The target was the DNA polymerase III chi subunit from Alphaproteobacteria.

Target sequence: MRVDFYHLQRSSLEQVLPKLAQMCYSRGLRLLIRTSVEDRAEYLNGLLWTYDANSWLPHGTQKDGYDAEQPVYITSAENNPNNATVVMLTDGGSFDEIKTFERCLNIFDGNDEDAVIQARKLWKSAVEARAEAYYWQQSADGRWEMKASKVPEEEGK

Starting nanobody, numbered sequentially along the chain: QVQLVESGGGLAQAGGSLRLSCAASGRTLSNFQYAWFRQPPGKEREFVAAGYWGGSSPYYADSVKGRFTISRDNAKNTVYLQMNSLKPEDTAVYYCAAATVSSSISSSGESYWGQGTQVTVSS

All structures and outcomes here were computed predictions, and none was measured in an experiment.

## Trial 1: W53F and Y59L

W53F and Y59L, both in the binder's CDR2, made the modelled interface deteriorate relative to the starting design, the first reference. W53 had rested against target Y66, and Y59 against target G46 and W49. Both replacements were smaller, and leucine lacked a flat aromatic face. The variant could not be placed reliably, and neither mutation could be blamed individually.

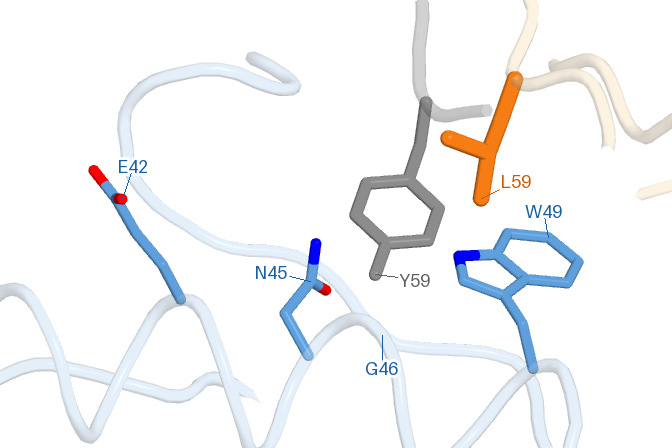
Y59L near target N45, G46 and W49, with the old side chain gray, the new one orange and target residues blue. In every panel, a dashed line is a polar contact in that particular model; the text follows the consensus of the predictions, so the two can differ.

## Trial 2: Y59D and S103G

With Y59D in CDR2 and S103G in CDR3, the modelled interface deteriorated. Aspartate put a small, charged group where a ring had covered target G46 and W49, while S103 had only grazed target R30 and E69. The lost ring seemed the likelier cause, but the mutations were made together and gave no dependable pose.

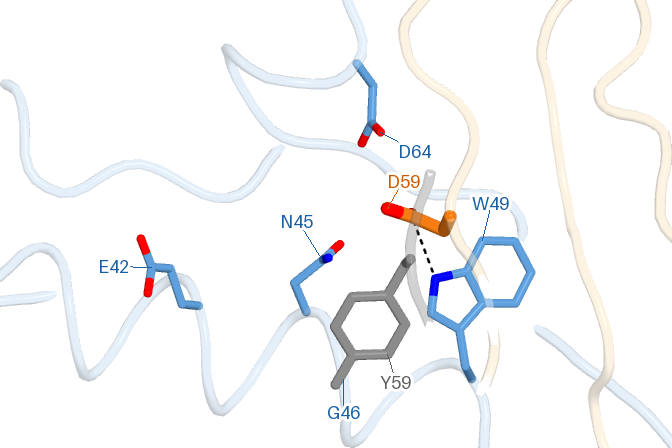
Y59D near target G46, W49 and D64.

## Trial 3: Y59L and I105L

Pairing Y59L with the CDR3 mutation I105L led the modelled interface to deteriorate. I105 had lain against target Y25 and G28, and leucine kept its size and hydrophobicity while changing its branching. The binder's placement was uncertain, leaving the two effects unresolved.

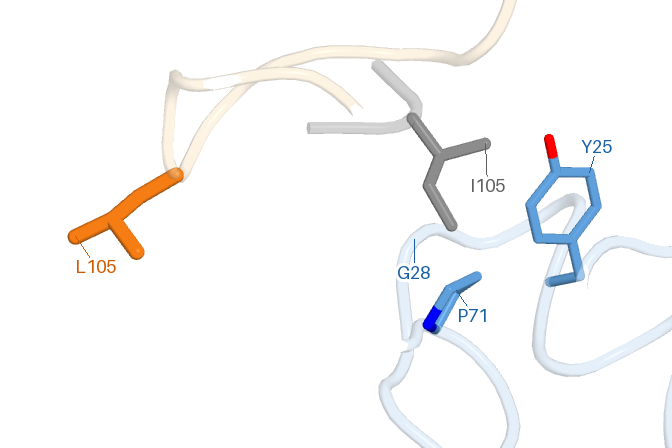
I105L near target Y25, G28 and P71, with the variant laid onto the reference pose.

## Trial 4: S56G and A99Q

S56G in CDR2 and A99Q in CDR3 improved the modelled interface greatly, and this variant became the reference. Binder A99 had touched only target W56. Glutamine kept that contact, reached target P58 and hydrogen-bonded to the backbone of target W56, a good use of a long side chain with a polar tip. Glycine at binder position 56 retained little of the serine's contact with target D64.

Binder F37, S103 and W113 gained contacts with target A53, P71 and N54, respectively. Binder Y52 lost its packing against target Q70, and binder W53 left target Y66. The glutamine offered the more obvious explanation for the gain, although neither mutation was tested alone.

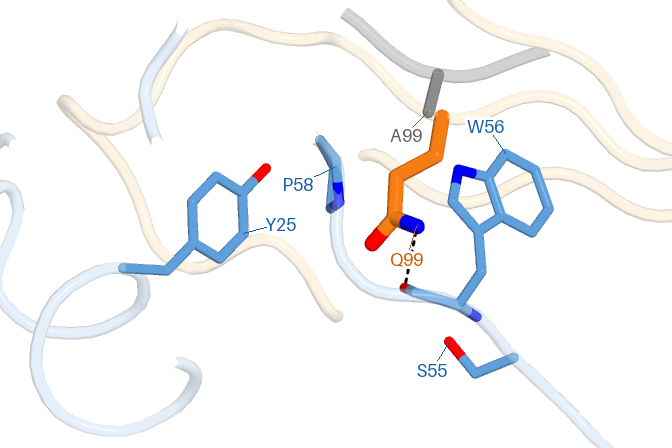
A99Q near target Y25, S55, W56 and P58.

## Trial 5: Y59K

Y59K alone caused the modelled interface to deteriorate sharply. A flexible, positively charged chain replaced the ring lying against target G46 and W49, and no reliable pose emerged. Glycine leaves a helix surface exposed and tryptophan offers a broad face, so this patch probably suited a flat ring better.

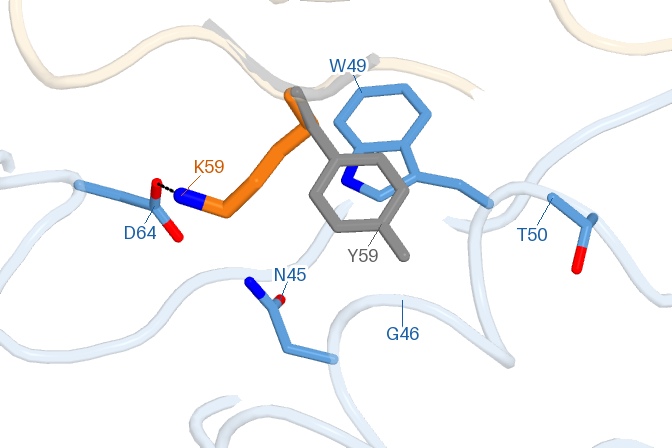
Y59K near target G46, W49 and T50.

## Trial 6: A35L

The modelled interface deteriorated markedly with A35L in CDR1. Alanine had touched target W56, and leucine reached target W49 as well, while binder W113 also met target W56. However, binder Q33 lost its packing against target W56, binder F37 left target A53, and binder S57 lost its hydrogen bond to the backbone of target K63. The added bulk apparently disturbed an already close fit.

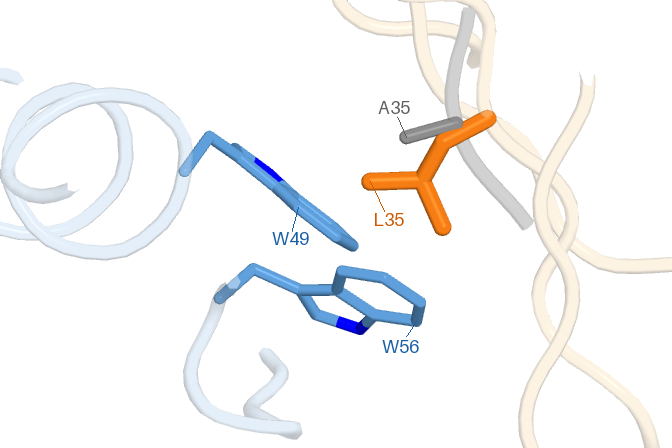
A35L beside target W49 and W56.

## Trial 7: Y52L and Y59F

Under the CDR2 mutations Y52L and Y59F, the modelled interface deteriorated. Y52 had hydrogen-bonded to target Q70 and the backbone of target H59, and had lain against target D64 and Y66. Leucine touched target W49 and D64 but could form neither bond. Binder W53 regained target Y66, while binder S57 lost its bond to the target K63 backbone.

F59 preserved the contacts with target G46 and W49. This pointed to the loss of polar contacts at binder position 52 as the likelier cost, without isolating it.

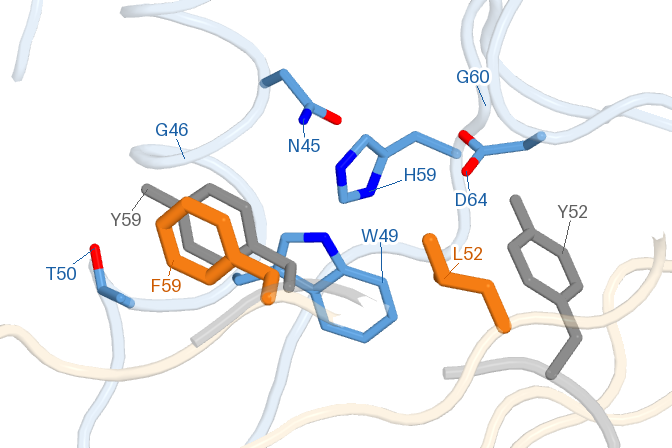
Y52L and Y59F near target G46, W49, H59 and D64.

## Trial 8: G54R

G54R in CDR2 improved the modelled interface and was carried into the reference. Glycine had formed a backbone hydrogen bond to target Y66. Arginine instead lay against that residue and made a salt bridge with target E69, suiting a spot with an aromatic ring beside an acid. The gain came despite binder Y52 losing its bond to the target H59 backbone and its packing against target D64.

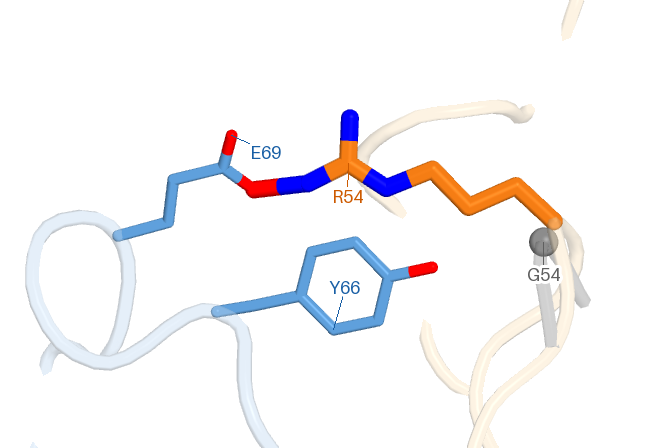
G54R beside target Y66 and E69.

## Trial 9: A97H

After A97H in CDR3, the modelled interface deteriorated severely. Alanine had sat against target W56, and the histidine variant had no trustworthy placement. As at binder position 35, there was probably little room for a larger side chain beside this tryptophan.

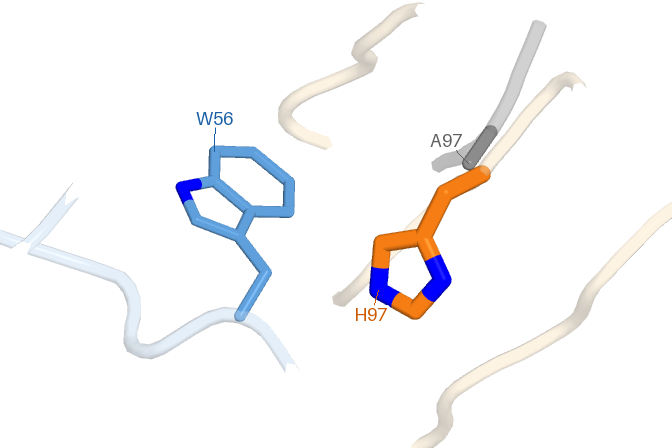
A97H beside target W56.

## Trial 10: Y59S

Y59S made the modelled interface deteriorate substantially and left the pose uncertain. Serine kept a hydroxyl but lacked the ring that had covered target G46 and W49. Of the replacements at binder position 59, only phenylalanine had retained a well-defined pose, suggesting that the ring was the important feature.

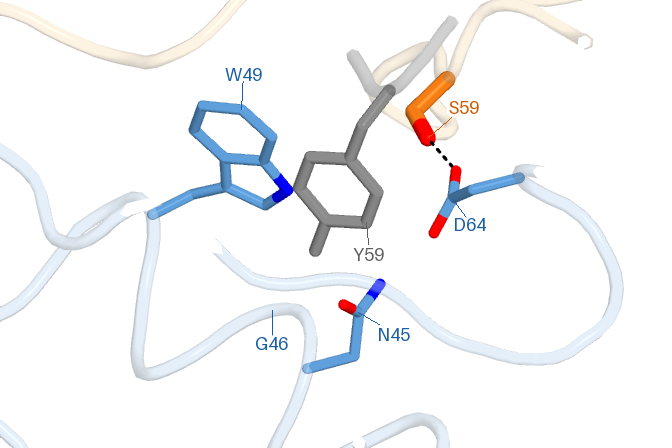
Y59S near target N45, G46 and W49.

## Trial 11: V101L

With V101L in CDR3, the modelled interface improved, giving a new reference. Valine had touched target P71, and the longer leucine spanned both P71 and Y66, plausibly covering more of their nonpolar surface. Binder Y52 recovered its bond to the target H59 backbone, and both packed against and hydrogen-bonded to target D64.

Binder R54 lost its packing against target Y66 and its salt bridge with target E69. That charge pair was therefore not required for a favorable prediction.

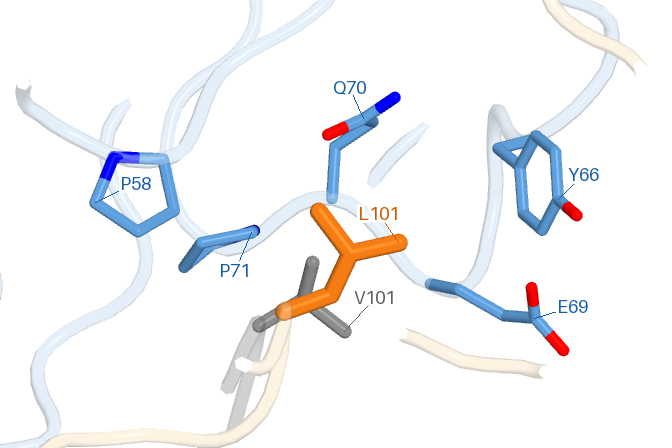
V101L near target Y66, E69 and P71.

## Trial 12: Q99Y and S102P

The CDR3 pair Q99Y and S102P made the modelled interface deteriorate sharply. Tyrosine touched target Y25, W56 and P58 but lost the glutamine's bond to the target W56 backbone. Proline lost the backbone hydrogen bond from S102 to target Y25 and only brushed target R30 and E69. Hydrogen bonds from binder Q33 to target W56 and from binder Y52 to target D64 also disappeared. This trial alone could not apportion the damage.

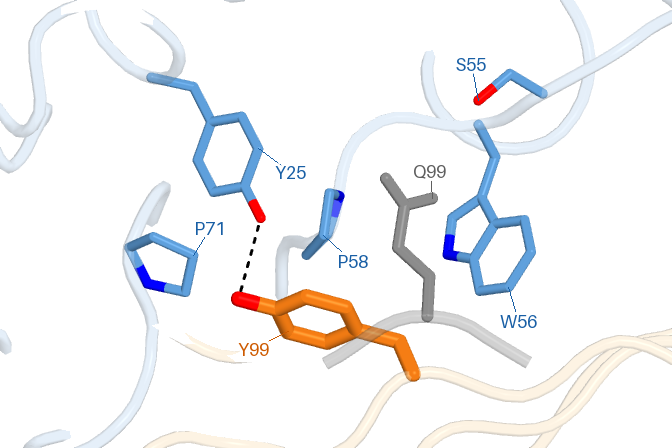
Q99Y near target Y25, W56 and P58.

## Trial 13: Q99Y and S108R

When Q99Y was combined with S108R, also in CDR3, the modelled interface deteriorated greatly. Y99 again touched target W56 and P58 without the backbone bond. S108 had made no consistent contact, whereas arginine lay against target Y25 and hydrogen-bonded to the backbone of target Y25 and S26.

The binder shifted, gaining contacts with target R30, Y66 and E69. Binder Q33 lost its bond to target W56 and its contact with target P58, and binder A35 left target W56. The gains at the edges apparently did not offset these central losses.

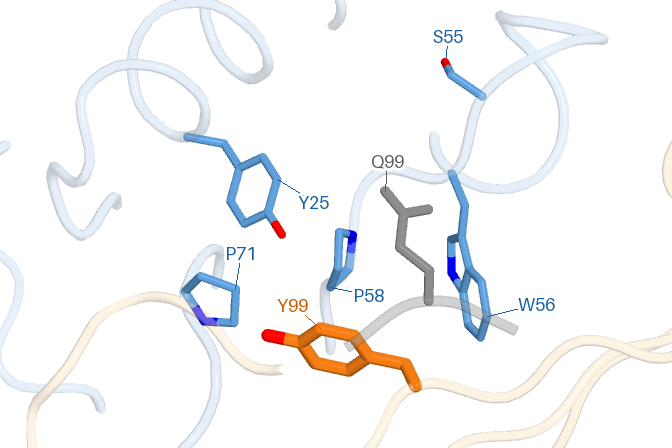
Q99Y near target S55, W56 and P58.

## Trial 14: Y34L and G51S

Y34L in CDR1 and G51S in CDR2 produced a large deterioration of the modelled interface, with no dependable pose. Both original residues had only skimmed target W49, and Y34 also target W56, so their contacts did not explain the result. Either mutation may have altered the binder structure supporting neighboring interface residues.

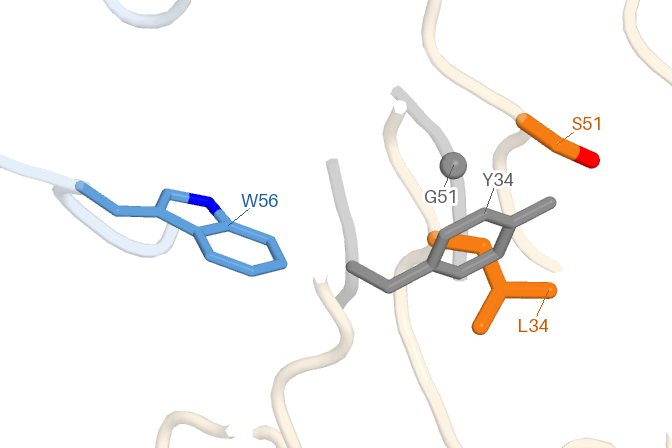
Y34L and G51S, shown with target W56.

## Trial 15: Q99Y

Q99Y by itself was enough to make the modelled interface deteriorate steeply. Tyrosine kept the contacts with target W56 and P58 but lost the bond to the target W56 backbone. Binder F37 left target A53 and S55, and binder Y52 lost its bond to target D64. The rigid ring probably could not position a polar group as the glutamine had.

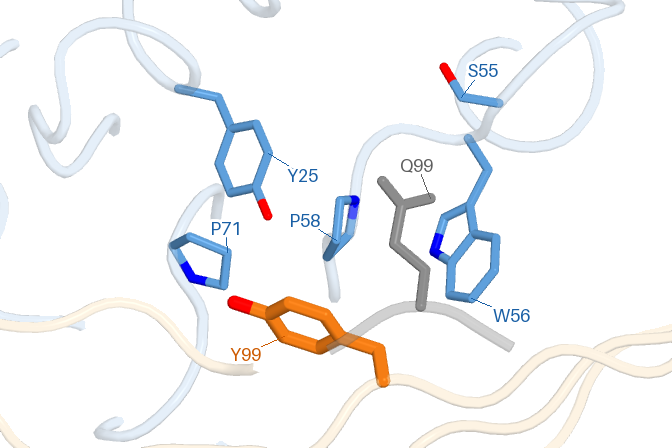
Q99Y alone near target S55, W56 and P58.

## Trial 16: S102P

The modelled interface also deteriorated heavily with S102P alone. Proline touched target Y25, but the backbone hydrogen bonds from binder positions 100 and 102 to that residue were gone. Binder L101 traded target Y66 for E69, binder R54 regained target Y66, and binder F37 left target S55. Proline lacks a backbone NH and restricts loop shape, either of which could have disrupted this stretch of CDR3.

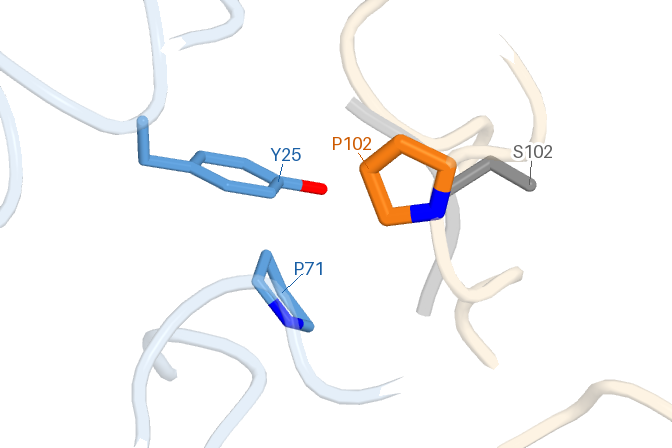
S102P near target Y25 and P71.

## Trial 17: S108R

S108R alone left the modelled interface essentially unchanged and was not retained. Where serine had made no lasting contact, arginine touched target S26 and hydrogen-bonded to its backbone, while binder I105 lost contact with target R27. This exchange appeared neutral, pointing to Q99Y as the main liability in trial 13.

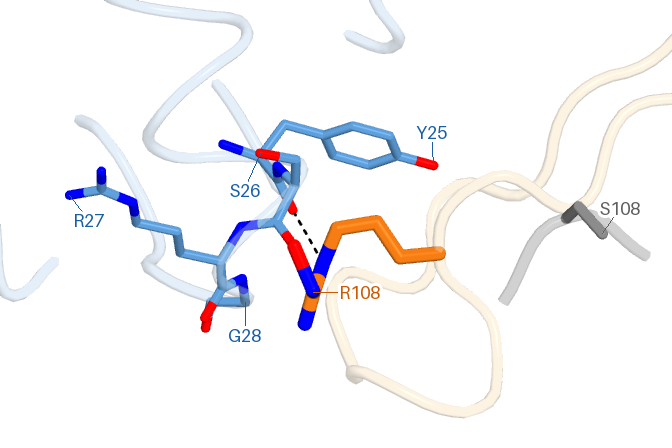
S108R near target Y25, S26 and R27, with the reference binder laid onto the new pose.

## Final design

The best design was the reference from trial 11, carrying G54R, S56G, A99Q and V101L. Its modelled interface was greatly improved over the start and was predicted with confidence.

Final sequence: QVQLVESGGGLAQAGGSLRLSCAASGRTLSNFQYAWFRQPPGKEREFVAAGYWRGGSPYYADSVKGRFTISRDNAKNTVYLQMNSLKPEDTAVYYCAAQTLSSSISSSGESYWGQGTQVTVSS

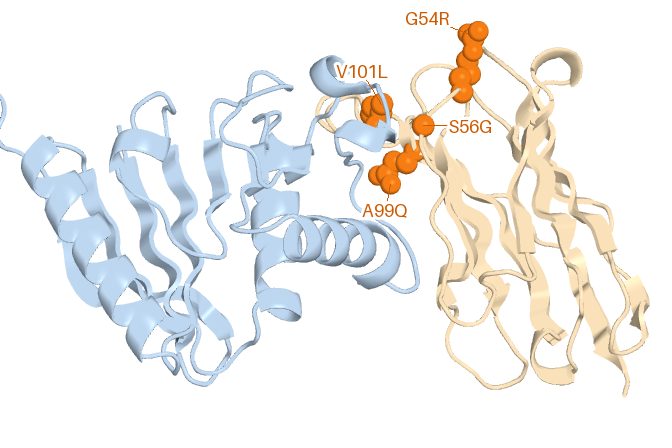
The final complex, with the target pale blue, the binder pale orange and the side chains that differ from the start as orange spheres.

## What the predictions favored

The predictions favored a close fit around target W49 and W56. Small alanines at binder positions 35 and 97 accommodated target W56, while binder Q33 and Q99 combined packing with hydrogen bonds to it. Binder F47, A50 and the aromatic Y59 covered target W49, and binder F37 met the target loop at A53, S55 and W56.

Farther out, they favored binder Y52 for its hydrogen bonds to target H59, D64 and Q70, and a leucine at binder position 101 across target Y66 and P71. The binder backbone at T100 and S102 held target Y25. Binder G56 and R54 ended up bonding through their backbones to target D64 and Y66, respectively, so the arginine's lasting value was uncertain.

The changes to avoid in the binder were added bulk at 35 or 97, a nonaromatic residue at 59, tyrosine at 99 and proline at 102. Replacing Y52, or Y34 and G51, also looked risky, although those mutations were tested only in pairs. Extra contacts did not help the modelled interface when they came at the cost of the central packing and hydrogen bonds.